A proline, set in a strand between an isoleucine and a short helical stretch, was the most distinctive residue of the site studied here. It belonged to a CarD family transcriptional regulator from Candidatus Paracaedibacteraceae, whose sequence as shown may be a single domain. The binder was a helical miniprotein of 80 residues. All structures and binding outcomes below were computed, and none was measured in an assay.

Target sequence: MDIKNFKVGQYVIYPTHGLGQVVTYESQEVAGIKVDLVVISFEKDKMLMRIPLAKAKAAGLRSLSSSNEMGKAFDILSSRVAVRKGNWSRRAVEYEGKINSGDPLSLAEVIRELYKPNVKADQSFSERQIYKAAIDRFSRELAAIESIDQEDAVTRVEELLKAA

Starting binder: SIAERILKRIEEMPEELFLKVIEIANKEDPTEEDLDEIIKDYEDYEEVIALLLVNVVNTSHKKMKEKAEEYIRKYLEKQQ

Folding the sequences together gives this model.
């Protein structure tokens, strides 16, 4: 099994951190133990992550979503959804889990559910922060897929949300 | 082999732990105490944490790397 199927310069998704870019591959040996690493840069966090290849695979490192998968995410963003169920603390944990999955369908669900077009005083600070994290994560991948600025990707998402 | 077992454990380690190791590796001034504290909190992963840090921390942090290598050496000696 060849786990070096991501090319240098390729955009990738590391589920807990979102959009990254492959910088290089490294190999090191310590105490007779050889470790092969992929180096990924994350522009949002301005950091490099050196990851053993087997760990990257186990963590779910993946290429960008397909047009079909993104189409399903857009359907979710355009759909109607029932809102405000249950305890916020438990819902927040669920939303954060969806964000950390890195799955665009899960991200679209969080964005759809937390979007508030006509409510000004009801959205708490923590709710706004979760929404911002979800839309930032989703829009970075969308921008990379379509080769557009992130601002334009955010605008497109918000247009879908308003039309629902 | 022992090396294969350690590499398999790296693959299987909790994501939360892996990310804490990466956080230490990206500090401007990581210390031996950072290493000792994370190993104390995750005793079952001592050799895994040490091997990762040796490989991912900047080479300029000699004291931390030497401490991590010592953890690995002691672990290997116990396996004999």
């Amino acid at each position: 099994m060849d786990i070096k199927n991501f090319k240098v310069g390729q955009y990738v998704i590391y589920p807990t951190h979102g959009l990254g870019q492959v910088v290089t591959y490294e190999s090191q040996e310590v105490a007779g133990i050889k470790v092969d690493l992929v180096v990924i840069s994350f522009e949002k966090d301005k950091m490099l992550m050196r990851i053993p290849l087997a760990k990257a695979k186990a963590a779910g490192l993946r290429s960008l979503s397909s047009s079909n998968e993104m189409g399903k995410a857009f359907d979710i963003l355009s759909s109607r959804v029932a809102v405000r169920k249950g305890n916020w603390s438990r819902r927040a944990v669920e939303y954060e889990g969806k964000i950390n999955s890195g799955d665009p369908l899960s991200l679209a669900e969080v964005i759809r559910e937390l979007y508030k077009p006509n409510v000004k005083a009801d959205q708490s600070f923590s709710e706004r922060q979760i929404y911002k994290a979800a839309i930032d994560r989703f829009s970075r991948e969308l921008a990379a897929i379509e080769s557009i600025d992130q601002e334009d990707a955010v605008t497109r998402v918000e247009e879908l949300l308003k039309a629902a | 082999s022992i090396a294969e077992r350690i590499l398999k454990r790296i693959e299987e380690m909790p994501e939360e732990l892996f990310l804490k190791v990466i956080e230490i590796a990206n500090k401007e001034d990581p210390t031996e105490e950072d290493l000792d504290e994370i190993i104390k909190d995750y005793e079952d992963y001592e050799e895994v944490i040490a091997l990762l840090l040796v490989n991912v921390v900047n080479t300029s942090h000699k004291k931390m790397k030497e401490k991590a290598e010592e953890y690995i050496r002691k672990y290997l000696e116990k396996q004999q």

In the starting model, binder helix 1 ran past target I33, P52 and A54. Helix 2 met target Y14, H17, M49 and K55, while helix 4 lay against target Q28, V30, V35 and P52. Each variant was made from, and compared with, the best design so far, here called the template.

## Variant 1: A3S

In our computational screen, A3S was predicted to leave binding about unchanged. Binder A3, in helix 1, had rested against target I33. Serine only grazed G32 and I33, and binder L7 also lost touch with I33. A small polar side chain was apparently tolerated at this end of the helix, but the starting design remained the template.

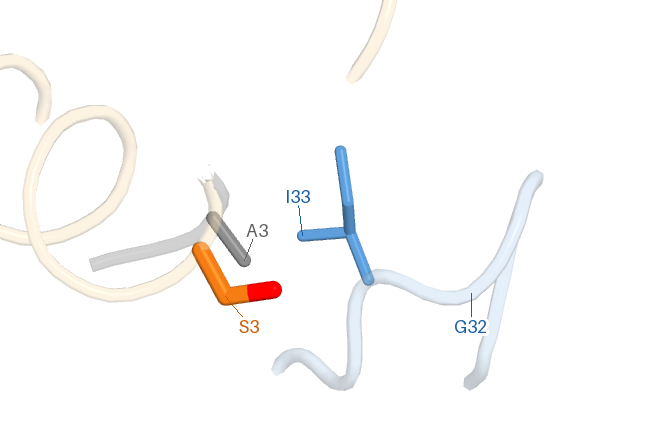
A3S near target G32 and I33, with the old side chain in gray, the new one in orange and target residues in blue. The close-ups each come from a single predicted structure, whose polar contacts are dashed; the text follows the consensus of the predictions, so the two can differ.

## Variant 2: E11D and L51A

The main point about E11D with L51A was that the pair greatly weakened the predicted interaction. In helix 1, aspartate kept the contact that binder E11 had made with target A54. In helix 4, binder L51 had lain across target V30, I33 and V35, whereas alanine scarcely reached I33. Binder N55 also lost its hydrogen bond to target Q28, although new contacts formed elsewhere. Uncovering the hydrophobic patch seemed the likelier cause, but neither mutation was tested alone, and both were discarded.

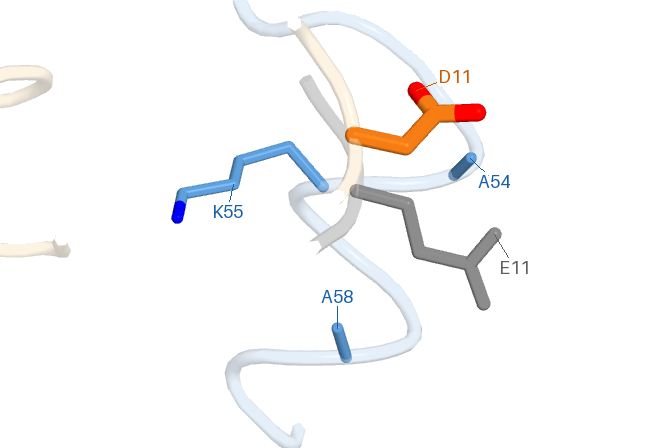
E11D beside target A54, K55 and A58.

## Variant 3: E15K and L52N

E15K together with L52N gave what was probably a much worse binder, according to the prediction. Binder E15, in helix 2, had formed a hydrogen bond with target Y14 and a salt bridge with target K55. Binder L52, in helix 4, had touched target P52. The variant could not be placed on the target with confidence, so its contacts were unknown. A lysine facing another lysine, or a polar amide facing the proline ring, could each have been unfavorable. Neither mutation was kept.

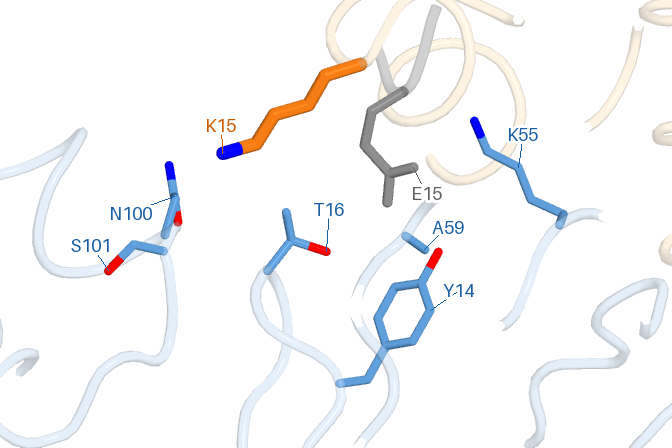
E15K with target Y14, T16, K55, A59, N100 and S101.

## Variant 4: N55V

The screen predicted that N55V would strengthen binding. Binder N55, in helix 4, had contacted target Q28 and V35 and made a backbone hydrogen bond to Q28. Valine kept the packing against both residues without the hydrogen bond. A compact apolar side chain may have suited the neighborhood of V35 better than an amide, which is costly to remove from water. This variant became the template.

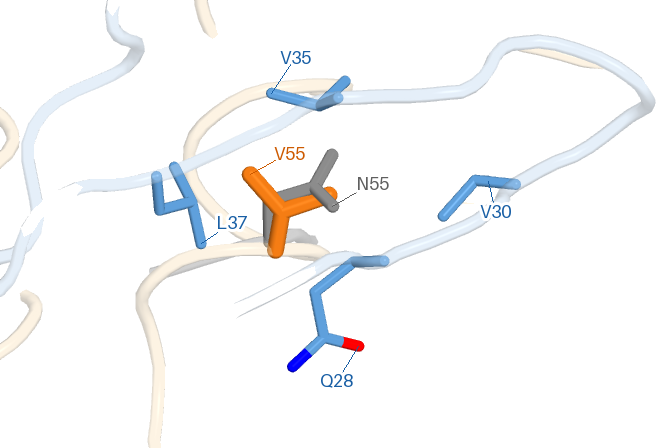
N55V among target Q28, V30, V35 and L37.

## Variant 5: L52E

What mattered about L52E was that it weakened the modelled interaction. Glutamate at binder position 52 still touched target P52, as leucine had, so the pattern of contacts did not explain the loss. Chemistry offered a possible reason, since a proline ring is apolar and cannot compensate a carboxylate for the water it gives up. The template kept its leucine.

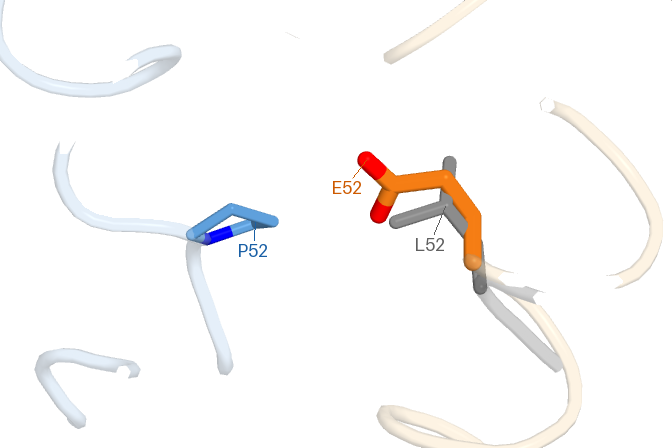
L52E next to target P52.

## Variant 6: E15L

E15L was, by prediction, probably a neutral change. The binder gave up its hydrogen bond to target Y14 and its salt bridge with target K55, and the leucine settled against target T16 and A59 instead. Helix 1 gained contacts with target I33, V35 and A58, while helix 4 lost some with V30, V35 and P52. The polar bonds of E15 thus appeared replaceable, which suggested that their loss alone had not caused the result of variant 3. Glutamate stayed in the template.

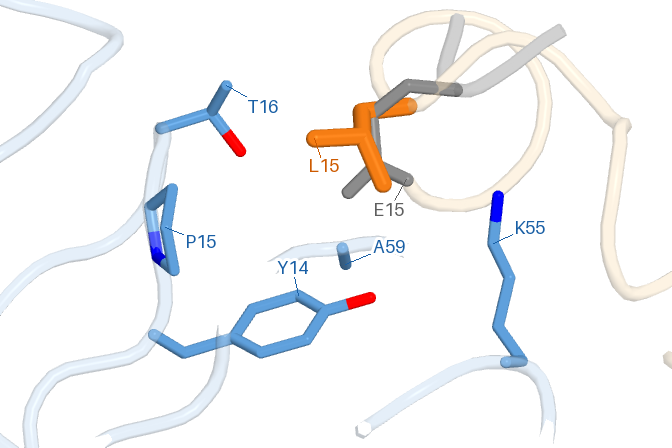
E15L with target Y14, P15, T16, K55 and A59.

## Variant 7: L52Y

In the computation, L52Y was predicted to weaken binding. Tyrosine at binder position 52 retained leucine's contact with target P52, reached target R50 and formed a hydrogen bond to its backbone. These added contacts brought no benefit. Taken with the glutamate and asparagine variants, the result suggested that this position preferred a wholly apolar side chain of moderate size. The mutation was dropped.

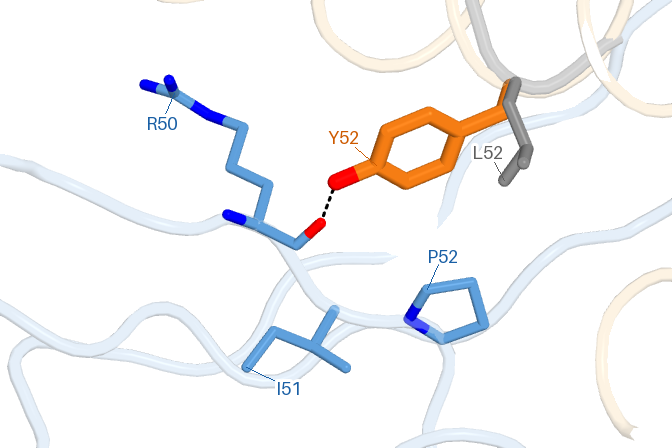
L52Y alongside target R50, I51 and P52.

## Variant 8: L19Q and V55F

The essential finding for L19Q with V55F was a weaker predicted interaction. Binder L19, in helix 2, had touched target T16 and H17; glutamine formed a hydrogen bond with H17 but left T16. At binder position 55, phenylalanine added target V30 to valine's contacts and restored the backbone hydrogen bond to Q28, while binder L51 lost target V35. Added polarity at 19 or crowding at 55 might have been responsible, and the two could not be separated. The template was unchanged.

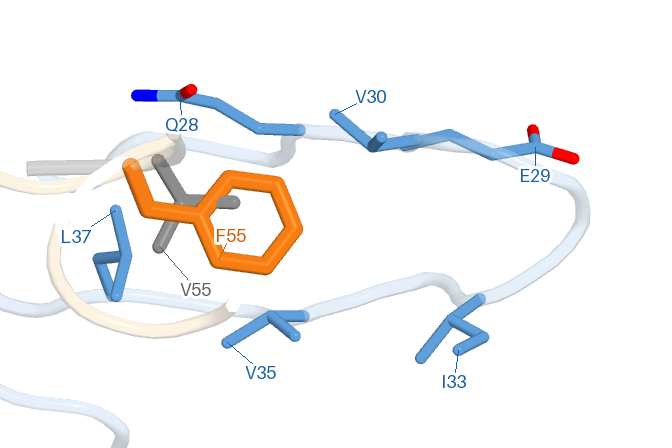
V55F with target Q28, E29, V30, I33, V35 and L37.

## Variant 9: L19F and N26F

L19F combined with N26F probably made a worse binder, as modelled. Phenylalanine at binder position 19 left target T16, kept H17 and reached Y14 and M49. Further along helix 2, binder N26 had formed a hydrogen bond to the backbone of target L48, which phenylalanine exchanged for packing against M47 and L48. The rings may have fitted poorly, or the lost bond may have mattered. Neither mutation could be singled out, and neither was carried forward.

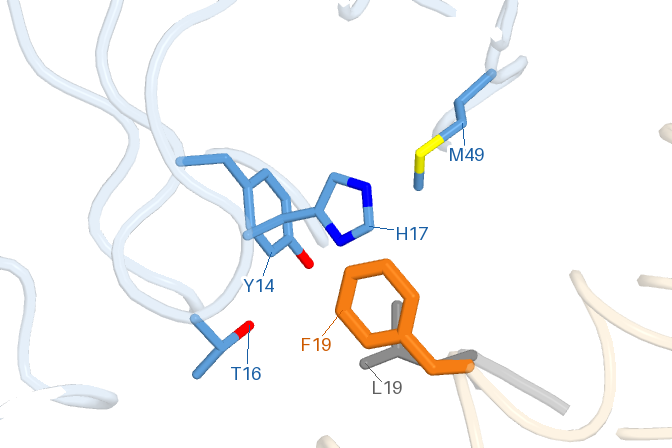
L19F near target Y14, T16, H17 and M49.

## Variant 10: F18V and I72F

Our screen predicted stronger binding for F18V with I72F. Binder F18, in helix 2, had lain against target I51, P52 and K55, whereas valine only brushed I51 and K55. In helix 5, binder I72 had hardly reached target V30 and A31, but phenylalanine rested on both and on I33. Helix 1 gained contacts with target V35 and K55, while binder L51 lost V30 and V35 and binder L52 lost P52. The new ring seemed the likelier source of the gain, though this variant alone could not establish that. Both mutations entered the template.

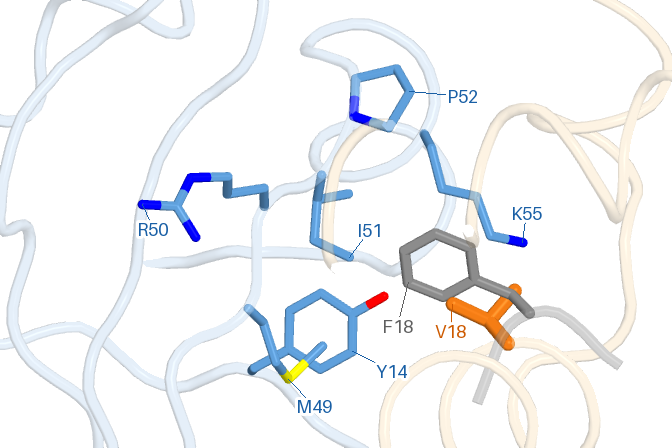
F18V with target Y14, M49, R50, I51, P52 and K55.

## Variant 11: V18F

The key point about V18F, a reversion, was that it strengthened the predicted interaction further. Where valine had made only glancing contact, the binder's restored ring spanned target M49, I51, P52 and K55. Binder E15 gained a hydrogen bond to target T16 but left A59, and binder E11 lost its backbone hydrogen bond to K55. A large apolar side chain apparently filled this surface better.

The variant became the template. It differed from variant 4 only by I72F, so the successive gains implied that I72F was beneficial and that F18V had been a cost.

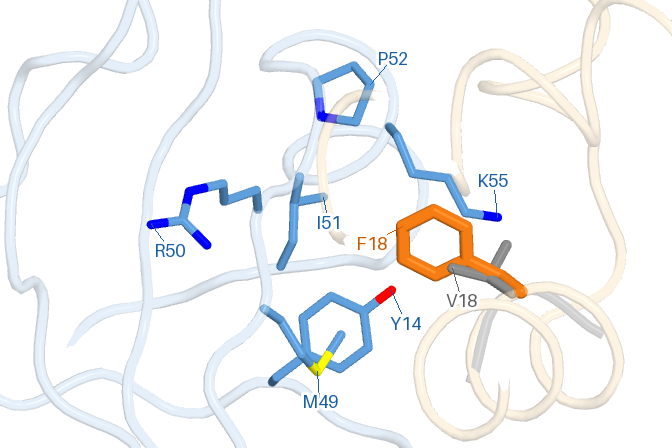
V18F with target Y14, M49, R50, I51, P52 and K55.

## Variant 12: I22N and N58P

I22N with N58P was computed to give a probably worse binder. Binder I22, in helix 2, had touched target M47 and M49; asparagine kept M49, lost M47 and formed a hydrogen bond to the backbone of target R50. Binder N58, in helix 4, had itself bonded to that backbone and lain against R50, which proline only skimmed. Several contacts elsewhere were exchanged. Proline cannot donate a hydrogen bond and tends to disrupt helices, while asparagine is a poor partner for methionines, so either could have contributed. Both were rejected.

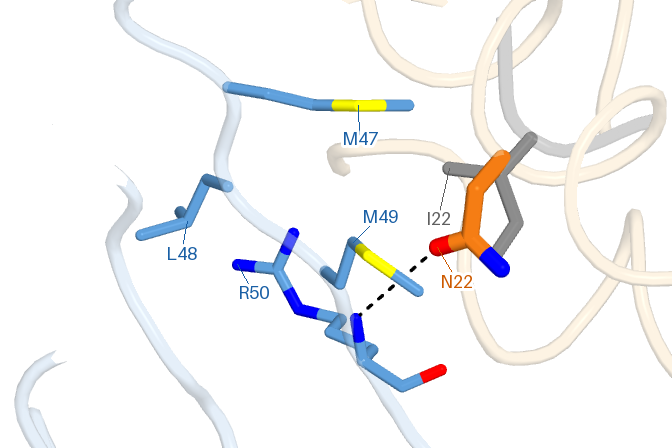
I22N beside target M47, L48, M49 and R50.

## Variant 13: F72M

In the screen, F72M was predicted to make little difference to binding. Methionine at binder position 72 kept phenylalanine's contacts with target V30 and A31 but not with I33, which binder L7 now touched. The position therefore seemed to need apolar reach beyond that of isoleucine, rather than an aromatic ring as such. Phenylalanine remained in the template.

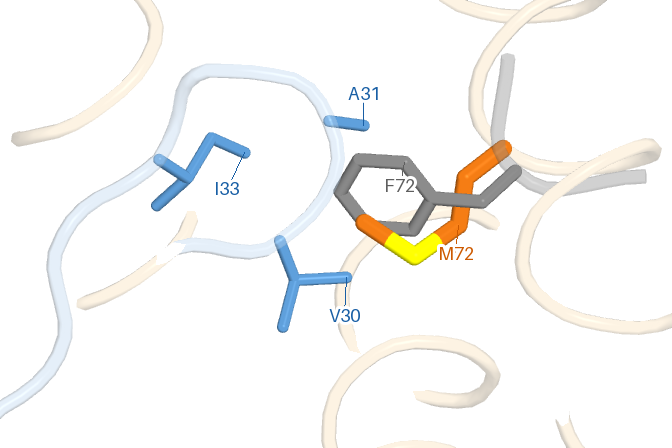
F72M against target V30, A31 and I33.

## Variant 14: V57M

The notable thing about V57M was that it left the predicted interaction much as it was. Binder V57, in helix 4, had rested against target Q28 and L37. Methionine kept L37, extended to V35 and P52 and made a backbone hydrogen bond to Q28, while binder L7 gained target I33. There was apparently room for a longer side chain but no reward for it, and valine was retained.

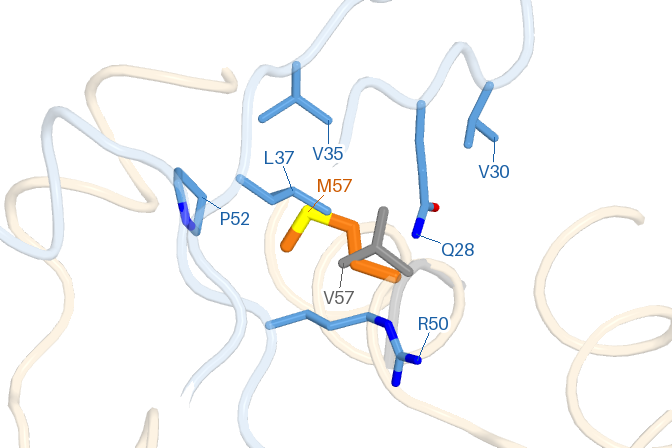
V57M with target Q28, V30, V35, L37, R50 and P52.

## Variant 15: L19A

L19A was modelled as probably a much worse binder. In this template, binder L19 had lain against target M49, whereas alanine held no consistent contact. The binder shifted on the target, and binder E15 lost its packing with target Y14 and its hydrogen bond to T16. Contacts gained by binder M13 and L51 did not compensate. Leucine probably helped to seat helix 2, a reading compatible with the losses in the paired glutamine and phenylalanine variants. The mutation was discarded.

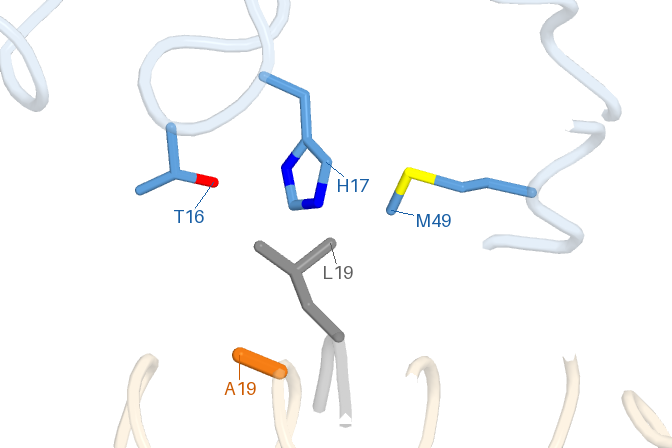
L19A near target T16, H17 and M49.

## The resulting design and the target's preferences

The best design was variant 11, which differed from the start by N55V and I72F. It was predicted to bind far better than the starting design, and its interface was modelled with confidence.

Final binder: SIAERILKRIEEMPEELFLKVIEIANKEDPTEEDLDEIIKDYEDYEEVIALLLVVVVNTSHKKMKEKAEEYFRKYLEKQQ

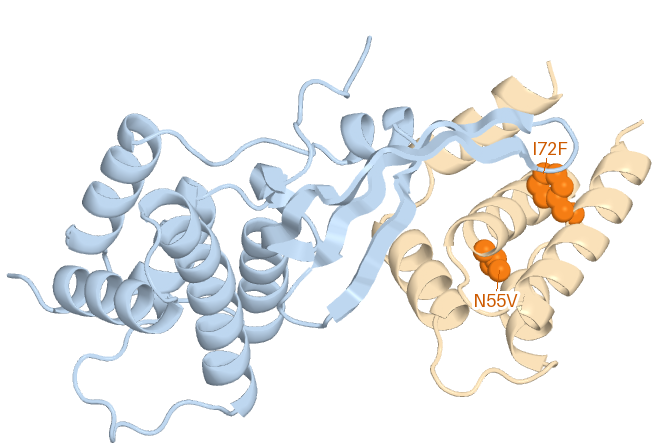
The final complex, with the target in pale blue, the binder in pale orange and side chains that differ from the start as orange spheres.

The predictions favored apolar coverage of two target surfaces. Around target M47, M49, I51 and P52, binder helix 2 did best with a large ring at 18 and leucine at 19, supported by I22. Around target V30, A31 and I33, they favored a long hydrophobic side chain at binder position 72, either phenylalanine or methionine.

In binder helix 4, L53, V56 and V57 carried the final packing against target Q28, V30 and L37, and N58 bonded to the backbone of target R50. Valine at binder position 55 and leucine at 52 were favored on earlier templates, although neither was among the final contacts. Binder positions 3, 15 and 57 each tolerated a substitution, even when this removed the salt bridge to target K55.

The predictions argued against shrinking binder residues 18 or 19, and against a charged or bulky polar residue at 52. Evidence against alanine at 51, lysine at 15, asparagine at 22 and proline at 58 came only from paired mutations and was less certain. Overall, they favored well-fitted hydrophobic side chains over additional hydrogen bonds.